# Reshaping an antibody interface against RPAC2

The target is RPAC2, a subunit shared by DNA-directed RNA polymerases I and III, here from Endopterygota: MGALTELAGDEKNGDGSRTFVFNNEGHTLGNALKTIIARYPEVDFCGYTIPHPTEQKLHFRIQSHRERAIDLLKRGLEDLEALCDHTMNTFETEMNSFNATAVGSN

The starting binder is an antibody Fv: VH: EVQLVESGGGLVQPGGSLKLSCAASGFTFSDYFMNWVRQAPGKGLEWVARIETKYYNYDTYYADSVKDRFTISRDDSKNTAYLQMNNLKTEDTAVYYCARSENEVFGYFDYWGQGTLVTVSS VL: QTVVTQEPSLTVSPGGTVTLTCGSSTGPIDIYNRVNWVQQKPGQAPRGLIGSTHKRLSGTPARFSGSLLGGKAALTLSGVQPEDEAEYYCLLVLKNGAVFGGGTKLTVL

Predicted starting complex, target first:
């Protein structure tokens, strides 16, 4: 049983529409991925639910008439990783600048 | 090791025709889009054409400069992409590269061939 | 017609840092665009460096990074080496094709 699965029977609707189930994830991942993926030009619909909040499962839906839903999910995860890396690098740069200013201030 | 090898370049007169081949190895050819990109002597790169995979119905796209004169095709059983060039003009003189790419979701152009020279001259 | 614009040339000292930019005539470049960076050394075939604006492709040294900067795509080289002297092309992947920029000639002095 992996961290990510697909709902049973969903493959009958073609590769462009899928609901993915993330284990041990909630609104933090759901909202971040939705915000990124929903704006892709290829995406017709993107949304998420947490059907049973106590079960810590995230149901994440992607629909596209042309592209594969799994590819859009993979791209969304790559873009989220890049955003996090960029944010961390920006934070470190500002901390270095702040520390240099604090040391040199009179 | 991923390899792309172009062939079929040469000297041709204006108005003539030429067919280029791109032989692929070291990867599952049928999973990748194939592209032709050209570079005129002393100039930059110009994207020419793309052919998509079976999942995308082998759809094709062309730069405006070559539309209706060039035809991209592929034979997945031979791991080969082709560029049929008709009604050639002197401005088509270039080194022609093939390059594989991922689908539009990713858009990666990761591996390129060495190129084949096409000269269109009197 | 989409036009992709790059600096014609830039110079950097060995060990220095340089940033190349890539703009589009159709509007600001953001995370929803697909930008590749391609390196070409004199007399050689092009080589893919960066895909999807930020993803280093196989064999790309860690000193190369792709990002967004002020509505443009950016390629940053930190700790530039002499062998990085080359022409760098931005490639914008579109729905119905792709467009190269004019290329930036990077000189390492």
């Amino acid at each position: 049983m992996g961290a990510l699965t697909e709902l049973a029977g969903d493959e009958k609707n073609g590769d462009g529409s899928r609901t993915f189930v993330f284990n041990n994830e909630g609104h933090t991942l759901g909202n971040a991925l939705k915000t990124i993926i929903a704006r892709y030009p290829e995406v017709d619909f993107c949304g998420y639910t947490i059907p049973h909040p106590t079960e810590q499962k995230l149901h994440f839906r992607i629909q596209s008439h042309r592209e594969r839903a799994i590819d859009l999910l993979k791209r969304g995860l790559e873009d989220l990783e890049a955003l996090c890396d960029h944010t961390m690098n920006t934070f470190e740069t500002e901390m270095n600048s702040f520390n240099a200013t604090a040391v040199g201030s009179n | 090791e991923v390899q792309l090898v172009e062939s079929g370049g040469g000297l041709v007169q204006p108005g003539g025709s030429l067919k280029l081949s791109c032989a692929a190895s070291g990867f599952t050819f049928s999973d990748y889009f194939m592209n032709w990109v050209r570079q005129a002597p002393g100039k930059g790169l110009e994207w020419v054409a793309r052919i998509e995979t079976k999942y995308y119905n082998y759809d094709t796209y062309y730069a405006d400069s070559v539309k209706d004169r060039f035809t991209i095709s592929r034979d997945d059983s031979k791991n080969t992409a082709y560029l049929q060039m008709n009604n050639l003009k002197t401005e088509d003189t270039a080194v022609y590269y093939c390059a594989r790419s991922e689908n539009e979701v990713f858009g990666y152009f990761d591996y390129w061939g060495q190129g084949t020279l096409v000269t269109v001259s009197s | 017609q989409t036009v992709v614009t790059q600096e014609p040339s830039l110079t950097v000292s060995p060990g220095g840092t340089v940033t190349l930019t890539c703009g589009s005539s159709t509007g600001p470049i953001d995370i929803y665009n697909r930008v590749n960076w391609v390196q070409q050394k004199p007399g050689q075939a092009p080589r893919g460096l960066i895909g999807s604006t930020h993803k280093r492709l196989s064999g790309t040294p860690a000193r190369f990074s792709g990002s967004l900067l002020g509505g443009k795509a950016a390629l940053t080289l930190s700790g530039v080496q002499p062998e990085d002297e080359a022409e760098y092309y931005c490639l914008l992947v579109l729905k119905n094709g792709a467009v190269f920029g004019g290329g930036t000639k990077l000189t390492v002095l």

The site combines helical residues (Arg39, Asp71, Leu72, Lys74, Arg75, Glu78, Asp79, Ala82) with loop residues (Asp15, Tyr40, Pro41, Glu42, Arg66, Glu67, Arg68). Target residues carry no prefix, while H: and L: mark the antibody's heavy and light chains, each numbered sequentially. Every structure and binding effect here, however plausible, is computed rather than measured. Each trial swaps residues in the working design, the best so far, and is judged against it.

## Trial 1

Does binding survive L:Arg34Glu/L:His54Arg intact? No, it is predicted to weaken sharply.

L:Arg34, in CDR-L1, forms a salt bridge with Glu42, although it also lies near the positive Arg75. L:His54, in CDR-L2, rests against Glu78 and Ala82 and hydrogen-bonds to Asp79. The variant cannot be placed reliably on the target. Facing Glu42 with another acid is a plausible cause, but the swaps are not separated here.

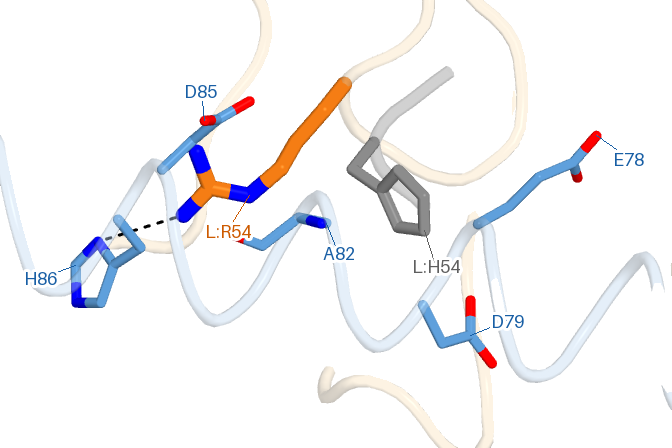
L:His54Arg near Glu78, Asp79 and Ala82, with the old side chain gray, the new one orange and target residues blue. These views use one predicted model apiece and draw its polar contacts as dashes; the text follows the consensus of the predictions, so the two can differ.

## Trial 2

What would L:Tyr32Asp/L:His54Met do to target engagement? Probably little, by the prediction, so the working design stays.

L:Tyr32 hydrogen-bonds to Arg39 and lies against both it and Tyr40. Aspartate gives up Tyr40 but forms a salt bridge with Arg39, while L:Met54 keeps only the Ala82 contact. Nearby, L:Asp30 also pairs with Arg39, and L:Ile31 settles against Arg39 and Asp79. Gains and losses may cancel.

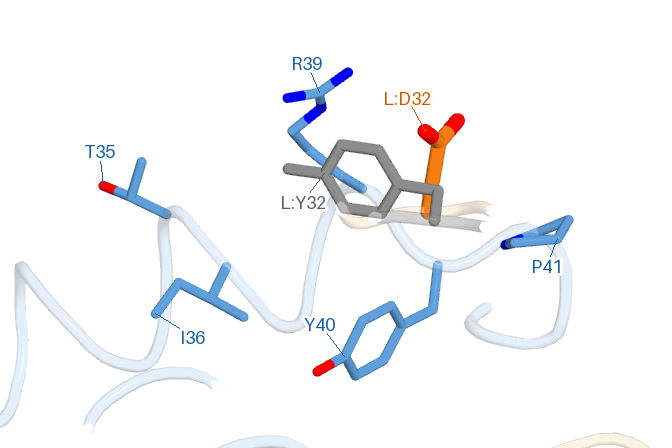
L:Tyr32Asp beside Arg39, Tyr40 and Pro41.

## Trial 3

Should we worry that H:Tyr55Val might harm binding? Yes, binding is predicted to worsen.

This CDR-H2 tyrosine leans on Asp15 and Arg68. With valine, no dependable binding arrangement emerges. The short, branched side chain probably cannot reach those loop residues.

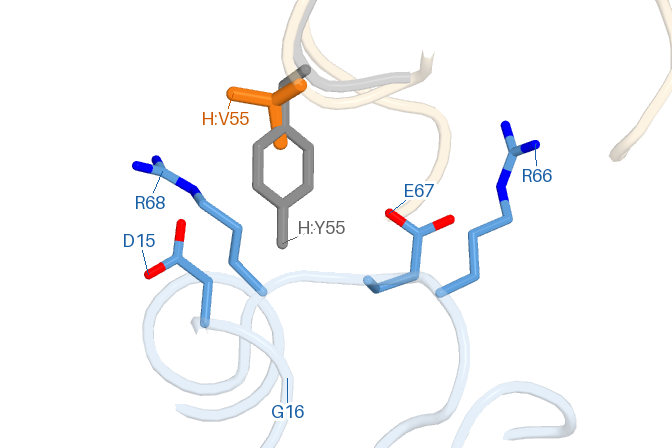
H:Tyr55Val near Asp15, Arg66, Glu67 and Arg68.

## Trial 4

Is it true that H:Glu104Pro would impair recognition? No, predicted recognition stays about level, and the swap is not kept.

H:Glu104, in CDR-H3, pairs with Arg66 but sits close to the negative Glu67. Proline only grazes Glu42 and Glu67, and the hydrogen bond from L:His54 to Asp79 disappears. Relief from repulsion may offset the lost attractions.

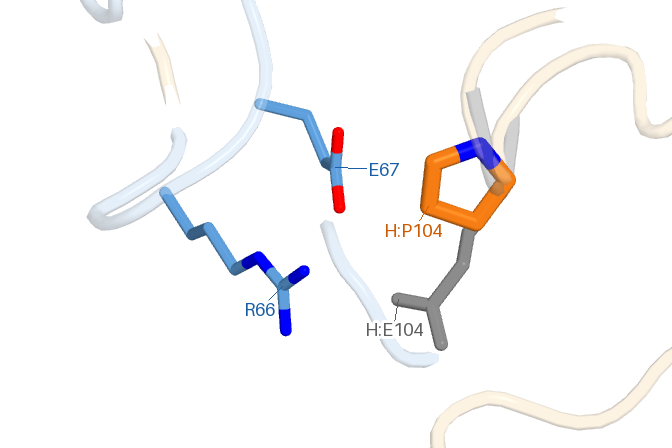
H:Glu104Pro beside Arg66 and Glu67.

## Trial 5

Does binding drop in the H:Tyr55Arg variant? No, predicted binding climbs, and this becomes the working design.

Where tyrosine simply rests on Asp15 and Arg68, arginine forms a salt bridge with Asp15, hydrogen-bonds to the backbone of Arg66 and Glu67, and lies against Glu67. Its long reach and positive, hydrogen-donating tip appear well suited to an acid with backbone carbonyls nearby.

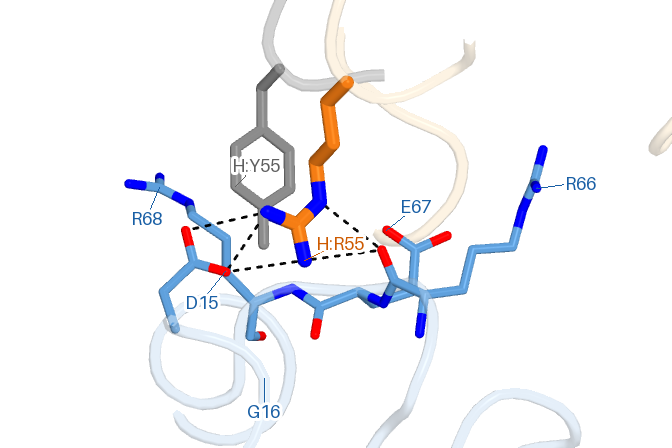
H:Tyr55Arg among Asp15, Arg66, Glu67 and Arg68.

## Trial 6

Does binding come through H:Val105Trp/L:Arg34Tyr unharmed? No, it is computed to weaken greatly.

H:Val105 nestles among Glu67, Asp71, Leu72 and Arg75, with a backbone hydrogen bond to Arg75. Tryptophan may be too large there, and tyrosine cannot reproduce the salt bridge from L:Arg34 to Glu42. The modelled complex is too uncertain to show which matters more.

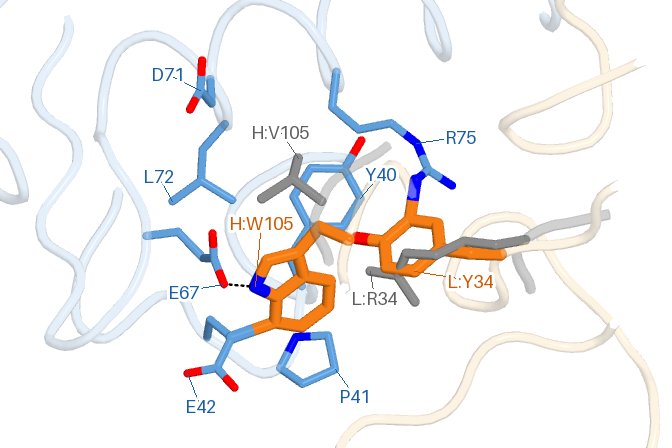
H:Val105Trp/L:Arg34Tyr with Glu42, Glu67, Asp71, Leu72 and Arg75.

## Trial 7

How would you expect L:Tyr32Phe/L:Arg34Tyr/L:Lys55Gln to affect engagement? The prediction is much weaker engagement.

The swaps remove the hydroxyl of L:Tyr32 near Arg39, the positive charge facing Glu42, and a CDR-L2 lysine that touches Glu78. No trustworthy placement results. L:Arg34Tyr is a suspect because it also appears in trial 6, but neither trial isolates it.

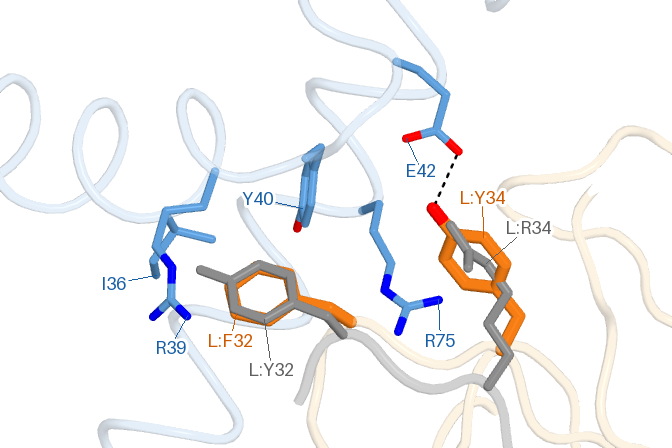
L:Tyr32Phe/L:Arg34Tyr near Arg39, Tyr40, Glu42 and Arg75.

## Trial 8

Is L:Arg34Tyr on its own a cause for concern? Yes, binding is predicted to become far worse.

Again the antibody finds no convincing position, so this swap alone could account for the previous two outcomes. Neither tyrosine nor glutamate can supply a positive partner for Glu42, which suggests that the salt bridge outweighs any repulsion from Arg75.

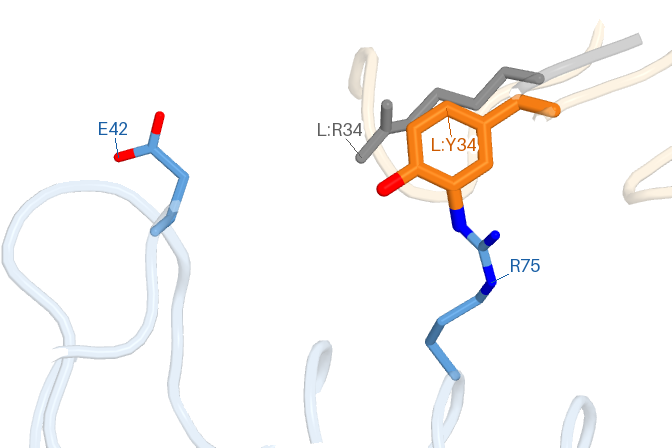
L:Arg34Tyr beside Glu42 and Arg75.

## Trial 9

Would it be fair to say that H:Phe106Pro impairs recognition? Yes, predicted recognition is severely impaired.

H:Phe106 lies against Asp71, Lys74 and Arg75, where an aromatic ring can cover the hydrocarbon stems of long charged side chains. Proline removes that surface and constrains the CDR-H3 backbone. Either effect could matter, and the variant's contacts cannot be assigned with confidence.

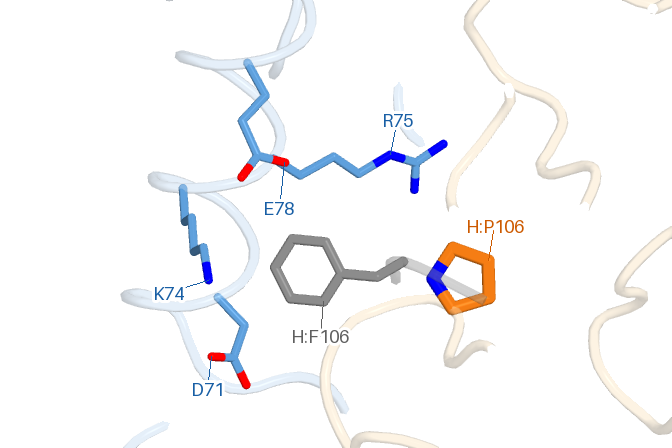
H:Phe106Pro near Asp71, Lys74, Arg75 and Glu78.

## Trial 10

Does binding fall with H:Arg55Glu/H:Tyr108Arg/L:Ile31Val? Yes, it is predicted to fall.

In the working design, H:Arg55 pairs with Asp15, H:Tyr108 hydrogen-bonds to Glu78, and the backbone of L:Ile31 bonds to Arg75. The variant's placement is unresolved. Glutamate would probably repel Asp15 and cannot donate hydrogen bonds to the target's backbone, though the other swaps may contribute.

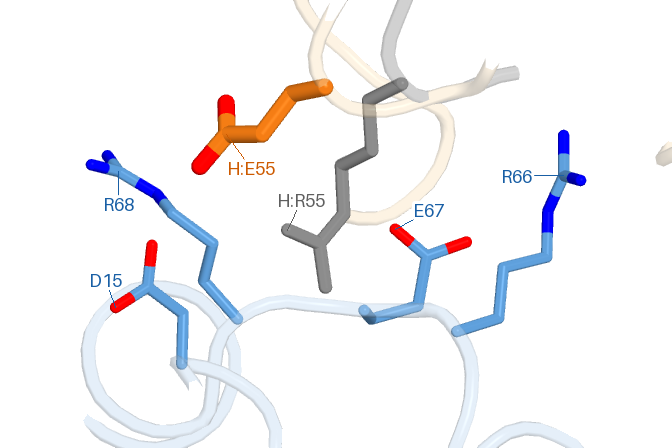
H:Arg55Glu near Asp15, Arg66, Glu67 and Arg68.

## Trial 11

Can binding withstand H:Tyr56Arg/L:Tyr32Asn? Not fully, since modelled binding weakens.

H:Tyr56 rests on Arg66 and Glu67 and hydrogen-bonds to the latter. Arginine gains a salt bridge with Glu67 but brings its charge up against Arg66. Meanwhile, L:Asn32 hardly reaches Arg39 and Tyr40. Repulsion, lost aromatic packing or both may outweigh the new bridge.

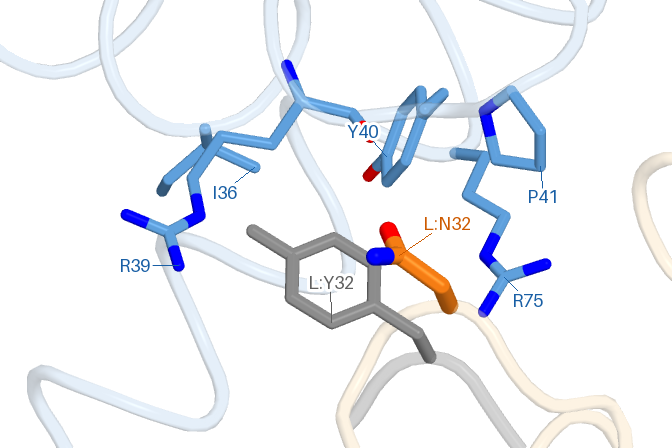
L:Tyr32Asn beside Arg39, Tyr40 and Pro41.

## Trial 12

What does L:Tyr32Asp alone mean for engagement? Much weaker engagement is predicted.

The ring that covers Arg39 and Tyr40 is gone, and no reliable complex emerges. The same swap is tolerated in trial 2, alongside L:His54Met and before H:Tyr55Arg. The contacts do not explain the difference, but it warns that tolerance may not transfer between backgrounds.

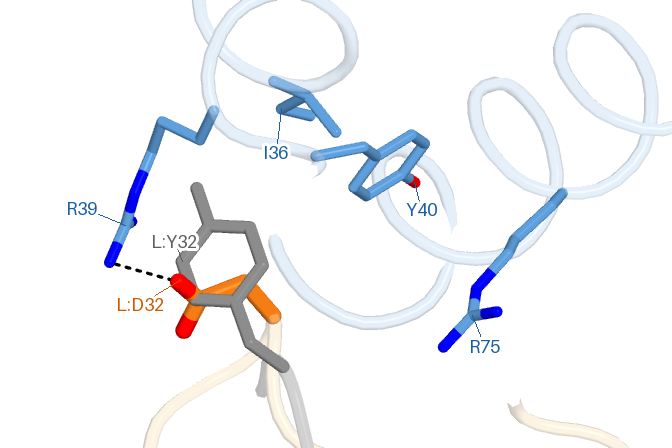
L:Tyr32Asp with Ile36, Arg39, Tyr40 and Arg75.

## Trial 13

Should H:Val105Tyr make us nervous about binding? Yes, binding is expected to worsen.

Tyrosine loses valine's contacts with Glu67, Asp71, Leu72 and Arg75, including the backbone hydrogen bond, and meets Glu42 instead. H:Asn103 also loses its hydrogen bond to Asp71. A large ring apparently does not fit valine's niche, which is consistent with the tryptophan variant in trial 6.

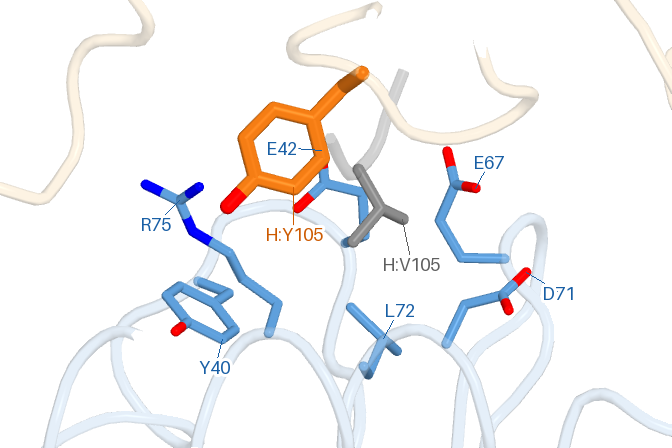
H:Val105Tyr among Glu42, Glu67, Asp71, Leu72 and Arg75.

## Trial 14

H:Glu104Leu/L:Ile31Leu would impair recognition: true or false? False, as predicted recognition improves, and both swaps join the working design.

Before the swap, H:Glu104 sits near the like charges of Glu42 and Glu67, no longer showing its Arg66 bridge. Leucine removes that charge while making only light contact. L:Leu31 keeps the backbone bond to Arg75 and adds packing against Asp79, although H:Arg55 stops leaning on Glu67. Reduced repulsion, added packing or both could explain the gain.

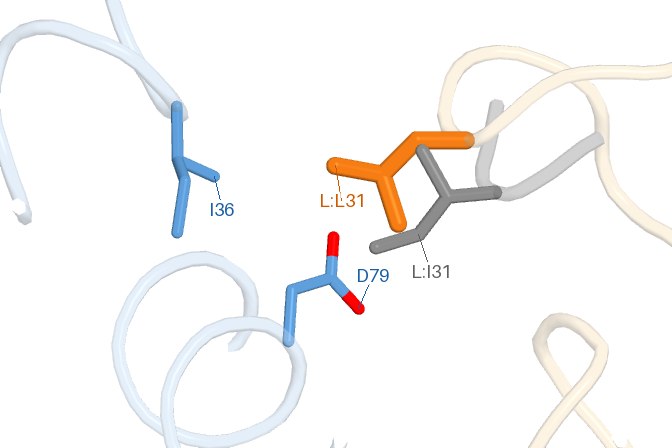
L:Ile31Leu near Ile36 and Asp79.

## Trial 15

Does binding decline with H:Tyr108Arg/L:Leu31His/L:Gly97Ser? No, computed binding rises, and the working design takes all three swaps.

H:Arg108 replaces a hydrogen bond to Glu78 with a salt bridge. L:His31 keeps the backbone bond to Arg75 but loses the Asp79 contact, and neither residue at L:97, in CDR-L3, touches the target consistently. Elsewhere, H:Arg55 gains contact with Arg68, and L:Arg34 is no longer close to Arg75.

The new bridge is an appealing explanation, though it is not isolated. H:Tyr108Arg also appears in trial 10, so a losing combination need not condemn each member.

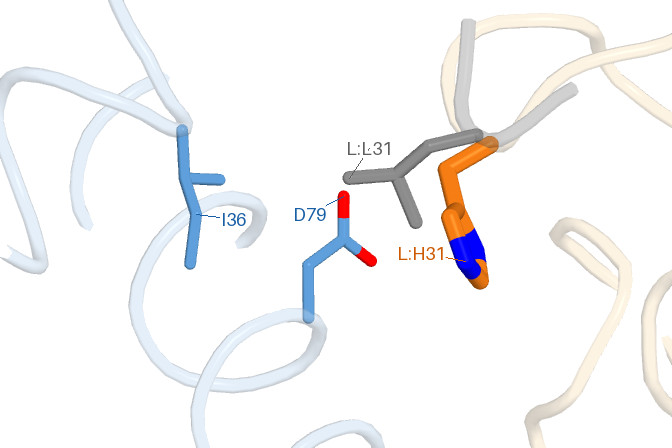
L:Leu31His near Ile36 and Asp79.

## Trial 16

Does H:Leu104Ser/L:Tyr32Phe leave binding intact? No, it is predicted to weaken.

Serine adds a hydrogen bond to Glu67, which leucine only brushes. Phenylalanine lies against Arg39, Tyr40 and Pro41, just as L:Tyr32 now does. These local contacts do not explain the loss, though the renewed closeness of L:Arg34 to Arg75 may play a part.

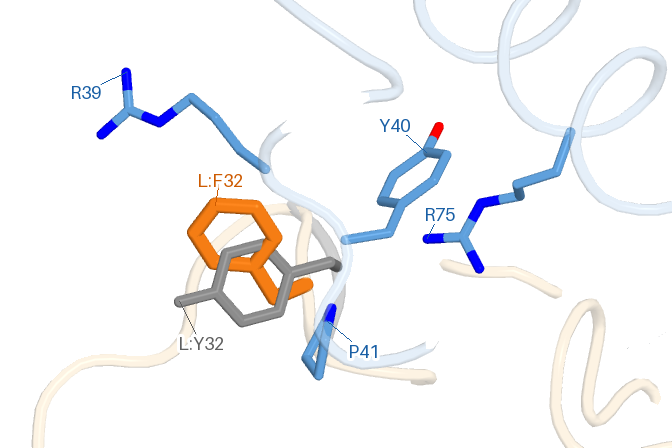
L:Tyr32Phe beside Arg39, Tyr40, Pro41 and Arg75.

## Trial 17

What follows for engagement from H:Tyr56Asp? Probably weaker engagement, according to the prediction.

Tyrosine's packing against Arg66 and Glu67 disappears, along with its hydrogen bond, and aspartate makes no lasting contact. It may be too short to pair with Arg66, and Glu67 could repel it. Together with trial 11, this suggests that a neutral ring suits these adjacent opposite charges better than either charge does.

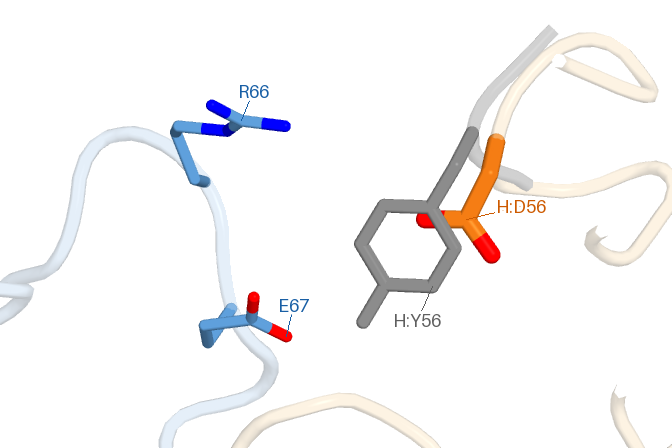
H:Tyr56Asp beside Arg66 and Glu67.

## The resulting design

The best design overall comes from trial 15 and carries H:Tyr55Arg/H:Glu104Leu/H:Tyr108Arg/L:Ile31His/L:Gly97Ser. It is predicted to bind far better than the start, with moderate confidence in its modelled interface.

Its sequence is: VH: EVQLVESGGGLVQPGGSLKLSCAASGFTFSDYFMNWVRQAPGKGLEWVARIETKRYNYDTYYADSVKDRFTISRDDSKNTAYLQMNNLKTEDTAVYYCARSENLVFGRFDYWGQGTLVTVSS VL: QTVVTQEPSLTVSPGGTVTLTCGSSTGPIDHYNRVNWVQQKPGQAPRGLIGSTHKRLSGTPARFSGSLLGGKAALTLSGVQPEDEAEYYCLLVLKNSAVFGGGTKLTVL

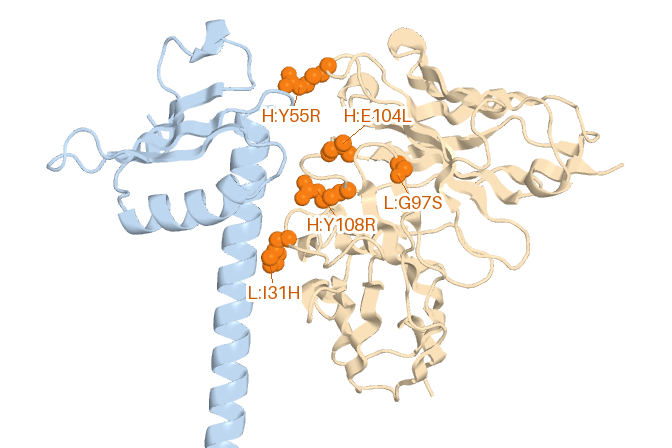
The whole final complex, with the target pale blue, the binder pale orange and side chains that differ from the start as orange spheres.

## What this target wants from a binder

The predictions favor arginines that reach the site's acids: H:Arg55 to Asp15, L:Arg34 to Glu42 and H:Arg108 to Glu78. Single swaps support the first two, while the third improves the design only in company. H:Glu52 pairs with Arg66, H:Asn103 bonds to Asp71 and L:His54 bonds to Asp79, though none is tested alone.

They also favor compact H:Val105 and aromatic H:Phe106 against the helix from Asp71 to Arg75, with H:Tyr56 over Arg66 and Glu67 and L:Tyr32 over Arg39 and Tyr40. At H:104 an acid appears dispensable, and the best design carries leucine. L:31 holds Arg75 through its backbone and accepts several side chains.

The predictions argue against removing the positive charge at L:34, placing a short or acidic residue at H:55, putting a bulky ring at H:105 or proline at H:106, and trading the tyrosines at H:56 and L:32 for small polar or charged residues.